Side-chain swaps in a nanobody against a DUF2922 domain-containing protein

Our target was a DUF2922 domain-containing protein, represented by this sequence: MASEKFIVLQFKKNRGQIVPGEMRQASNAVSAEKIAAAMAPRVIGVAAYSVMVDEETGDMASPRLISQHGETTDIAA

The binder, a nanobody, started as: QLQLVESGGGLVQAGGSMRLSCAASRNIFFSPMGWHRQAPGKQRELVAKIIIDSPSYADSVKGRFTISRDNTKNTVYLQMNSLKVEDTAVYYCAARVGFSNERYWGQGTQVTVSS

This is the structural model for those sequences.
């Protein structure tokens, strides 16, 4: 059974490229957005997402951007 | 394609510790990653996995093994403590990449625990 998960993904610059850094889970979409906004002044980039995850297999689907701040990259590429 | 390369295996005495590493050839963000093992004559079994930032473990290794991830290095680790002879196996890194859910495997690294 798949469940919706909310994540906050921090970005950093490495050798001139924007790459992912710390990732953390949030309890809901509003919390993810608030965490991302609070982090934004202290990081190069940060984004909040929702994604559907099958907790038994780890399969992921239906990524959705909730908010983004600063410099980020497309995680669905 | 994604490549996964395991390292850190070898020979260790029972009661000892060892850390395995699995490096991914490209950024896989929060893709699920895990460790499986296969002992001689047995089926490959899940040992540990990490989904987003939530680890889980097979009952046989709970309290002794710890999985962790460093997204800045595209690497997942398996810290193995209090090793037992029955932990002897080839350990394989696995990942399900992005939203295609294609599963990738490493070549495996041998862990041998001697009494």

All structures and binding effects here were computed, and none was checked by experiment.

1. The first mutant combined Ile51→Val in the binder's CDR2 loop with Phe99→Leu in CDR3, numbering each chain sequentially. Predicted binding was weaker. Both swaps trimmed a hydrophobic side chain, but neither this mutant nor the starting nanobody could be placed reliably on the target, so contacts offered no explanation. The starting design remained the parent sequence, the best so far and the basis for further swaps.

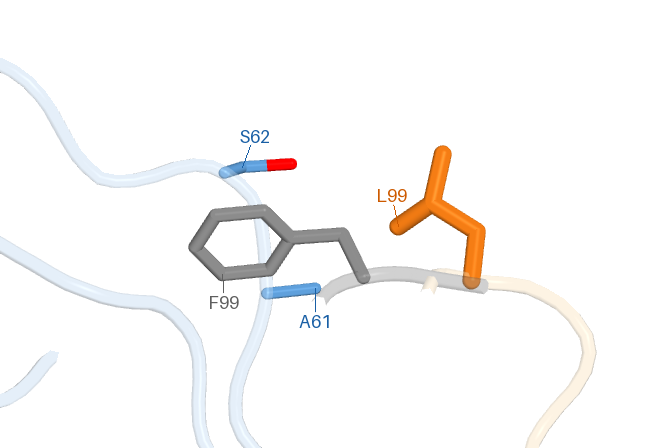
Phe99→Leu near target Ala61 and Ser62, with the old binder overlaid on the new pose, the old side chain gray, the new one orange and target residues blue. Dashes in these pictures mark polar contacts in a single prediction; the text goes by what most predictions agree on, which may be fewer bonds.

2. Next came Phe29→Leu, alone, in CDR1. Predicted affinity increased, and this became the parent sequence. The binder now had a well-defined position, with its Leu29 against target Leu9, Pro20, Met23 and Ile75. That patch was hydrophobic, and a branched aliphatic side chain probably fitted it more easily than a broad, rigid ring.

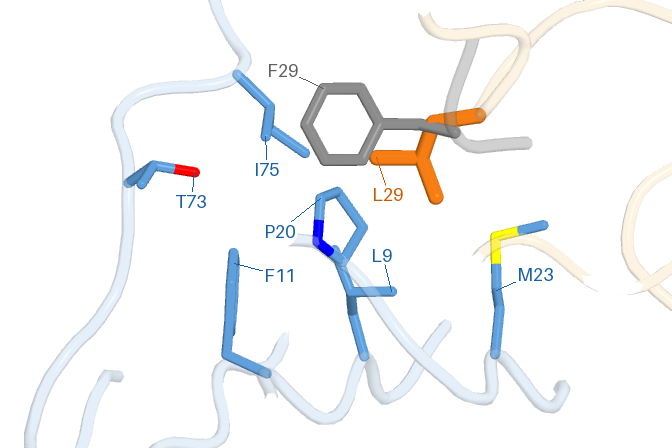
Phe29→Leu among target Leu9, Phe11, Pro20, Met23 and Ile75.

3. Three CDR1 swaps came together: Leu29→Ser, Phe30→Gly and Pro32→Gly. Predicted binding was much weaker. In the parent sequence, Leu29 had covered its hydrophobic patch, Phe30 had rested on target Met60, Pro63 and Ile75, and Pro32 had met target Gly58 and Asp59. The mutant had no dependable placement, plausibly because it shed so much nonpolar surface while the glycines loosened the loop.

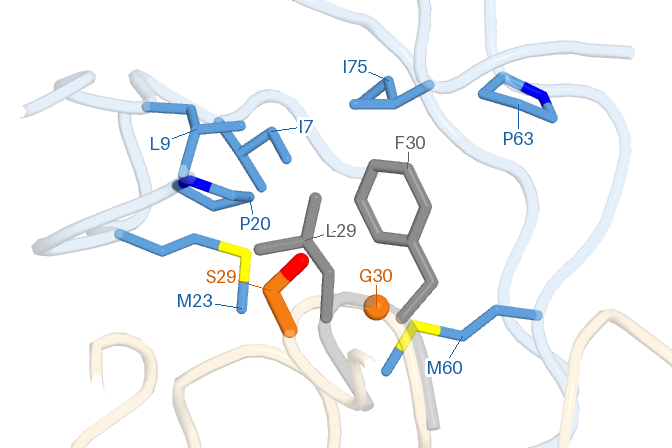
Leu29→Ser and Phe30→Gly overlaid on the earlier pose, with target Leu9, Pro20, Met60, Pro63 and Ile75.

4. With Ile52→Arg in CDR2 and Arg96→Ser in CDR3, predicted affinity decreased sharply. Binder Ile52 had nestled among target Ile7, Met23, Gln25 and Met60, while binder Arg96 had lain against target Thr57 and Asp59. The modeled complex became uncertain. Putting a charge into a largely nonpolar site could have been costly, as could removing one beside an aspartate.

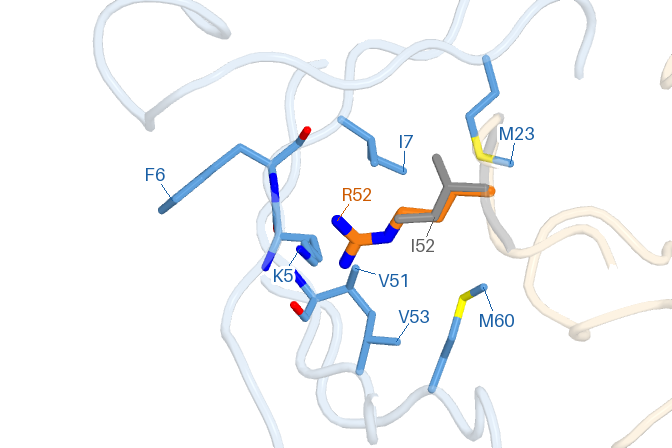
Ile52→Arg overlaid on the earlier pose, with target Lys5, Ile7, Met23 and Met60.

5. This mutant carried Leu29→Met, Gly98→Tyr and Phe99→Leu, and its predicted binding was far weaker. Binder Leu29 had occupied the patch around target Leu9, binder Phe99 had leaned on target Met60 and Ala61, and binder Gly98 had lacked a lasting partner. No convincing arrangement survived. A tyrosine in place of glycine might have reshaped CDR3, but its effect could not be separated from the others.

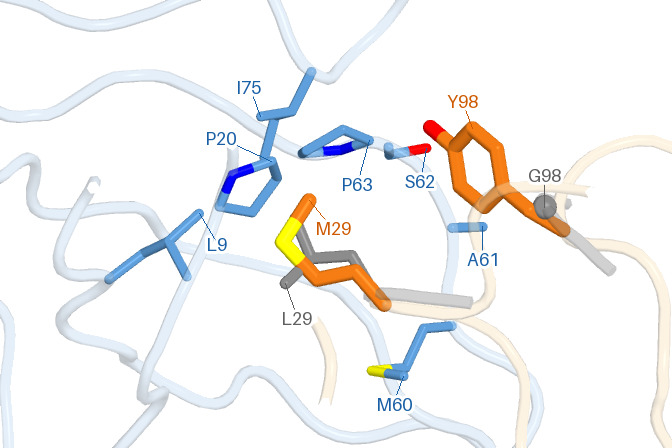
Leu29→Met and Gly98→Tyr with target Leu9, Pro20, Met60, Ala61 and Ile75.

6. Pairing Ile51→Ser with Phe99→His decreased predicted affinity. The isoleucine had sat over target Gly58 and the phenylalanine against target Met60 and Ala61. Both replacements were more polar and may have covered those surfaces less well, although the mutant's position was too uncertain to tell.

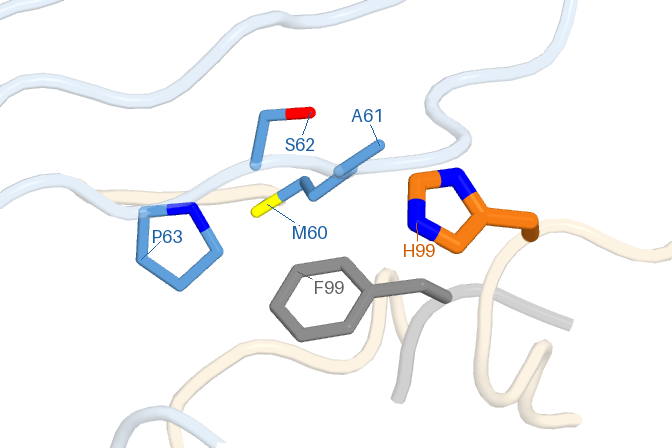
Phe99→His overlaid on the earlier pose, beside target Met60, Ala61, Ser62 and Pro63.

7. In CDR2, Lys49→Asn, Ile51→His and Ile52→Asn together made predicted binding much weaker. Binder Lys49 had made no consistent contact, but the isoleucines had covered target Gly58 and the site around target Ile7, Met23 and Met60. The binder no longer docked clearly, perhaps because polar groups had replaced the loop's hydrophobic face.

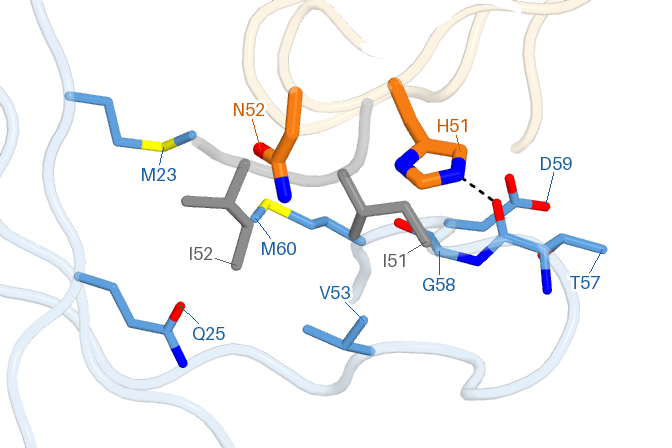
Ile52→Asn and Ile51→His with target Met23, Gln25, Gly58 and Met60.

8. Leu29→Tyr and Pro32→His in CDR1 came with Asn101→Lys in CDR3. Predicted affinity decreased, so the parent sequence still carried only Phe29→Leu. Binder Asn101 had lacked a regular partner, whereas Leu29 and Pro32 had lain against the target's Leu9 patch and its Gly58 and Asp59, respectively. Larger rings may have crowded those spots, but no trustworthy pose emerged to show it.

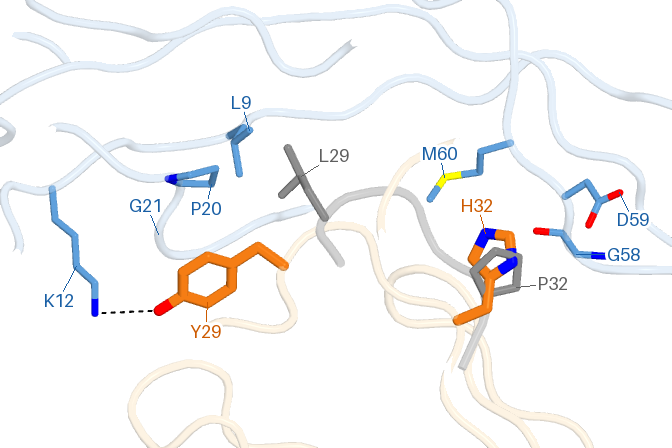
Leu29→Tyr and Pro32→His with target Leu9, Pro20, Gly58 and Asp59.

9. The single swap Pro32→Ala gave stronger predicted binding and was carried forward. Proline had touched target Gly58 and Asp59, and alanine kept only Gly58. Elsewhere, binder Phe30 reached target Val51, binder Phe99 reached target Ala2, and framework Thr72 traded contact with target Lys12 for a hydrogen bond to the backbone of target Pro20. Removing proline's constraint while staying small may have let the binder settle more comfortably.

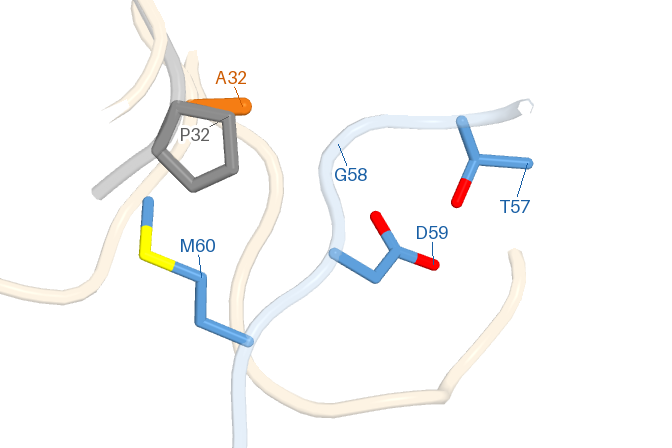
Pro32→Ala beside target Thr57, Gly58, Asp59 and Met60.

10. Then came Phe30→Leu, Ile52→Leu and Asp53→Thr. Predicted affinity increased, and all three entered the parent sequence. Binder Leu30 kept target Ile75 but gave up Ile7, Val51 and Pro63, while binder Leu52 retained isoleucine's partners. Binder Asp53 had touched target Arg24 and bonded to the Gln25 backbone; threonine packed against Gln25 and hydrogen-bonded to it, partly through its own backbone. The binder also shifted, bringing its Lys49 into hydrogen bonds with the backbone of target Glu55 and Glu56. This mutant alone could not assign credit to any one swap.

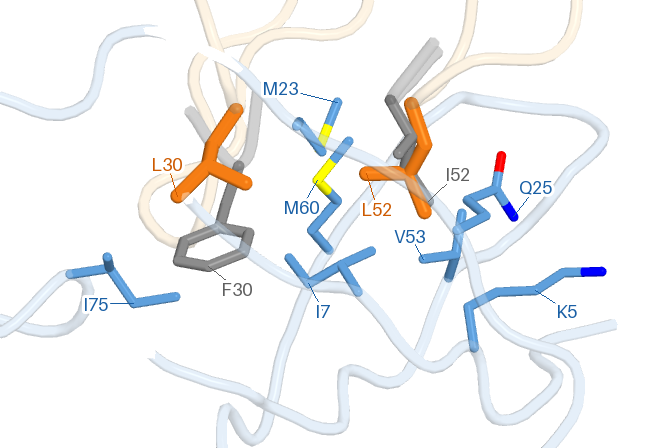
Ile52→Leu and Phe30→Leu with target Ile7, Met23, Gln25, Met60 and Ile75.

11. After Arg96→Tyr, predicted binding was weaker. The arginine had formed a salt bridge with target Asp59 and a hydrogen bond to the backbone of target Thr57, whereas tyrosine only grazed both. New contacts elsewhere, including binder Leu29 with target Ile75, did not compensate. This suggested that the acidic site favored a positive partner over a neutral ring.

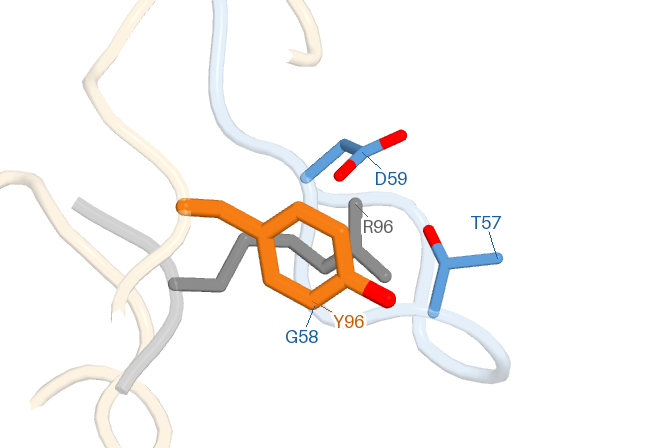
Arg96→Tyr beside target Thr57, Gly58 and Asp59.

12. Leu52→Ile restored the original residue at that CDR2 position, and predicted affinity decreased steeply. Isoleucine still met target Lys5, Ile7, Met23 and Met60, but missed Gln25. Binder Thr53 lost its packing and backbone hydrogen bond to that same glutamine, and binder Ser54 lost its hydrogen bond too. Isoleucine branches closer to the backbone than leucine, and that difference apparently disturbed this whole stretch of the loop.

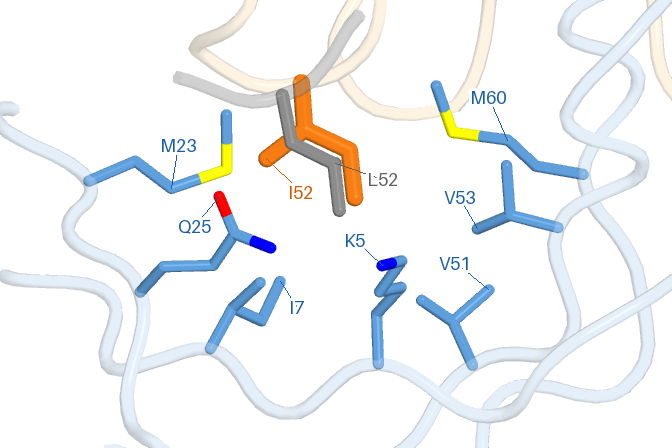
Leu52→Ile among target Lys5, Ile7, Met23, Gln25 and Met60.

13. On its own, Lys49→Asn led to weaker predicted binding. Lysine had hydrogen-bonded to the backbone of target Glu55 and Glu56, but asparagine merely brushed Glu56, and the bond from binder Ser54 to target Gln25 also disappeared. The shorter, neutral side chain probably lacked the reach or the charge to suit this acidic stretch.

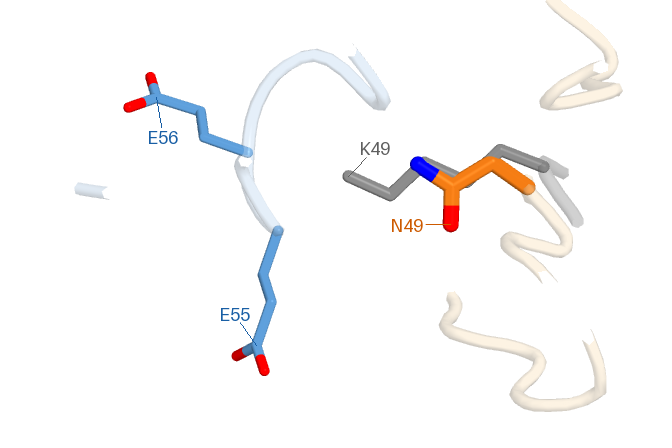
Lys49→Asn beside target Glu55 and Glu56.

14. Ser54→Asp in CDR2 was combined with Glu102→Arg in CDR3. Predicted binding was stronger, and both were kept. Aspartate preserved serine's hydrogen bond to target Gln25, and binder position 102 had no stable contact before or after. Binder Leu30 gained target Met60 and Pro63, and framework Asn71 bonded to the backbone of target Gly21. Meanwhile, contacts with target Glu55 and the backbone bond from binder Thr53 were lost. This mixed exchange did not clearly explain the gain.

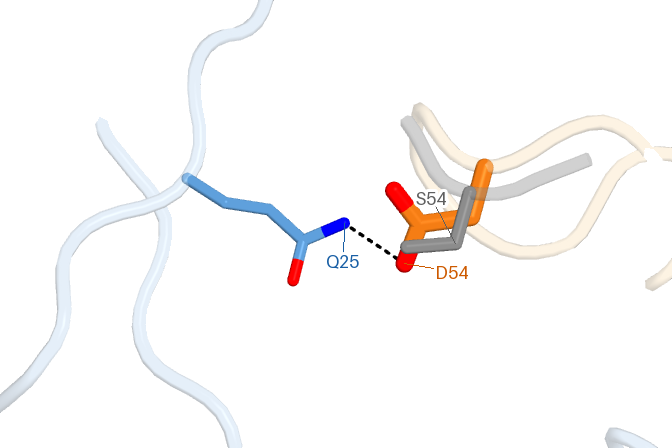
Ser54→Asp beside target Gln25.

15. For Leu52→Trp with Phe99→Tyr, predicted affinity decreased greatly. Binder Leu52 had filled the site lined by target Ile7, Met23 and Met60, and binder Phe99 had spread over a surface including target Met52, Asp59 and Ala61. The mutant could not be positioned with confidence. Tryptophan may have been too large, though the tyrosine could also have contributed.

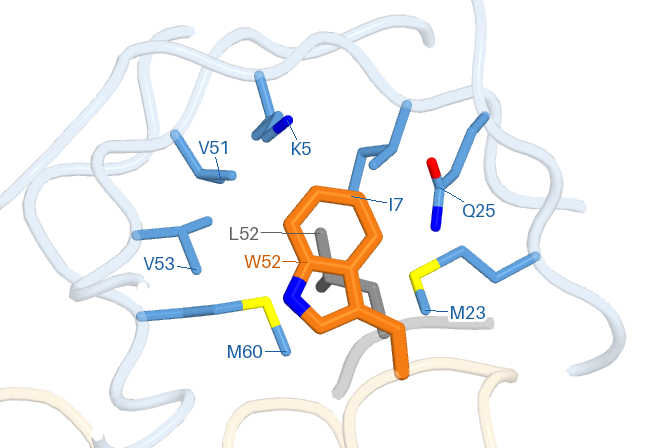
Leu52→Trp among target Ile7, Met23, Gln25, Val51 and Met60.

16. Ala32→Tyr, Leu52→Tyr and Ser100→Arg each enlarged a side chain. Predicted binding was far weaker. The alanine had fitted against target Gly58, the leucine had occupied the site around target Ile7 and Met23, and the serine had only skimmed target Asp59. No reliable complex was obtained, and crowding by either tyrosine was a plausible cause.

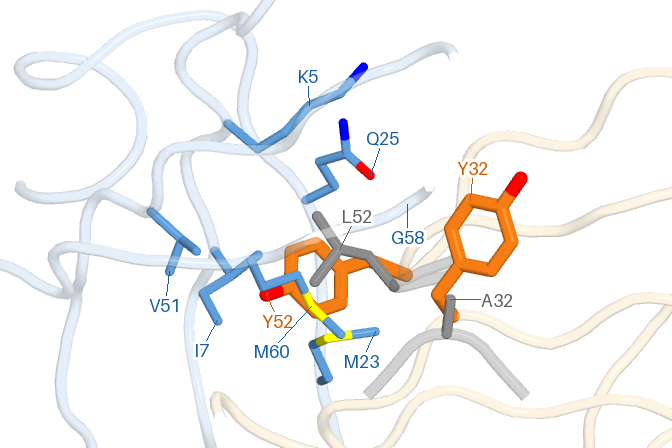
Leu52→Tyr and Ala32→Tyr with target Ile7, Met23, Gly58 and Met60.

17. Lys49→His produced a large decrease in predicted affinity. By now lysine only brushed target Glu56, and histidine made similarly faint contact with Glu55 and Glu56, so local contacts explained little. Farther away, binder Leu29 lost target Leu9, and binder Leu30 moved onto it from target Met60 and Pro63. Histidine is mostly neutral, so, as with asparagine, losing the positive charge near the glutamates may have mattered.

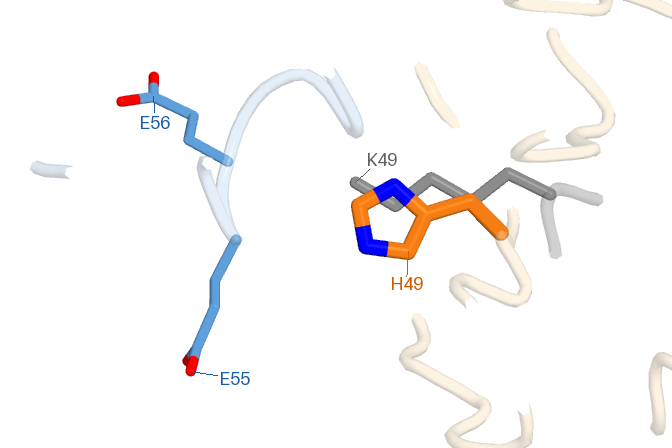
Lys49→His beside target Glu55 and Glu56.

18. Within CDR3, Phe99→Arg, Ser100→Val and Arg103→Thr came together. Predicted affinity increased, making this the parent sequence. None of the new side chains held a lasting contact, so phenylalanine's broad footprint, including target Asp54, Asp59 and Met60, was gone. Binder Leu52 gained target Val51, and binder Arg96 lost its packing on target Thr57. The contacts did not readily account for the improvement, but the ring was evidently dispensable in this combination.

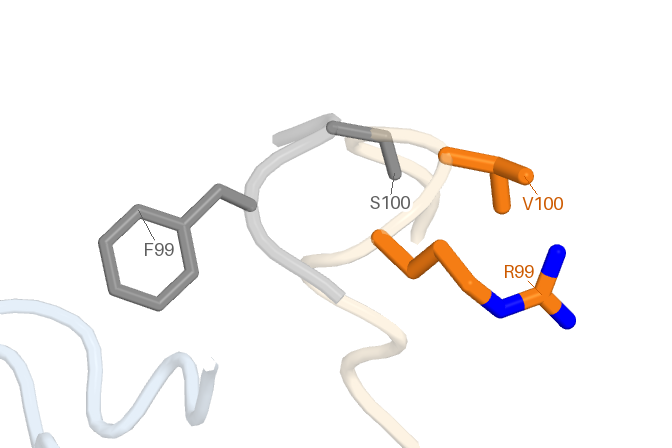
Phe99→Arg and Ser100→Val, with the old binder overlaid on the new pose and no target residue near enough to draw.

19. Leu29→Phe and Leu30→Phe restored the original CDR1 rings, alongside Ile51→Thr. Predicted binding was much weaker. Binder Phe29 exchanged target Pro20 for Ile7 and Met23, while binder Phe30 left target Met60 and added Ile7, Tyr49, Val51 and Ala76. Threonine still touched target Gly58, but binder Ala32 lost it, and binder Leu52 lost target Gln25 and Val51. The rings may have widened their own contacts at their neighbors' expense, although the threonine could have shared the blame.

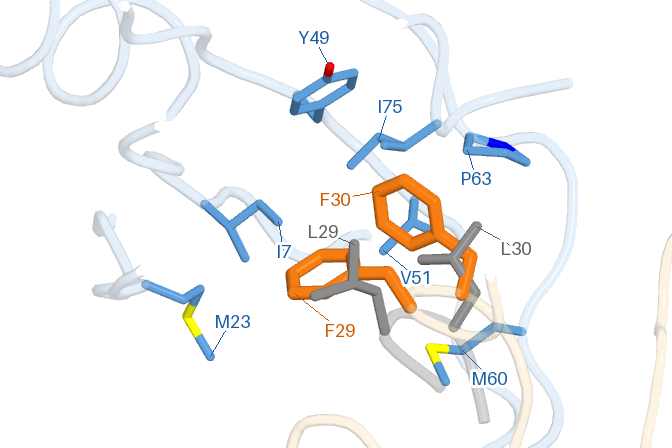
Leu30→Phe and Leu29→Phe with target Ile7, Met23, Tyr49, Val51, Pro63 and Ile75.

The best design overall was mutant 18, with a confidently modeled interface and far stronger predicted binding than the start. It carried Phe29→Leu, Phe30→Leu, Pro32→Ala, Ile52→Leu, Asp53→Thr, Ser54→Asp, Phe99→Arg, Ser100→Val, Glu102→Arg and Arg103→Thr.

Its sequence was: QLQLVESGGGLVQAGGSMRLSCAASRNILLSAMGWHRQAPGKQRELVAKIILTDPSYADSVKGRFTISRDNTKNTVYLQMNSLKVEDTAVYYCAARVGRVNRTYWGQGTQVTVSS

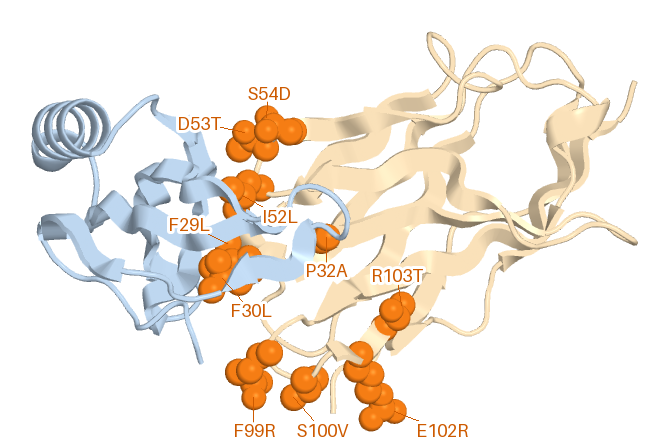
The whole final complex, with the target pale blue, the binder pale orange and side chains that differ from the start as orange spheres.

So what did this target want? The predictions favored medium-sized aliphatic side chains on its hydrophobic surface: binder Leu29 against target Leu9, Pro20 and Ile75, binder Leu30 against target Met60, Pro63 and Ile75, and especially binder Leu52 among target Ile7, Met23, Val51 and Met60. A small Ala32 and a nonpolar Ile51 on the binder covered target Gly58.

Around that core, they favored hydrogen-bonding side chains at binder positions 53 and 54 for target Gln25, binder Arg96 for target Asp59, and binder Lys49 near target Glu55 and Glu56. Framework Asn71 and Thr72 added bonds to the target's backbone. The predictions argued against giving up either of those positive charges or returning to isoleucine at binder position 52. On evidence mostly from combined swaps, they also discouraged aromatic or polar replacements in the core, even where a larger side chain touched more of the target.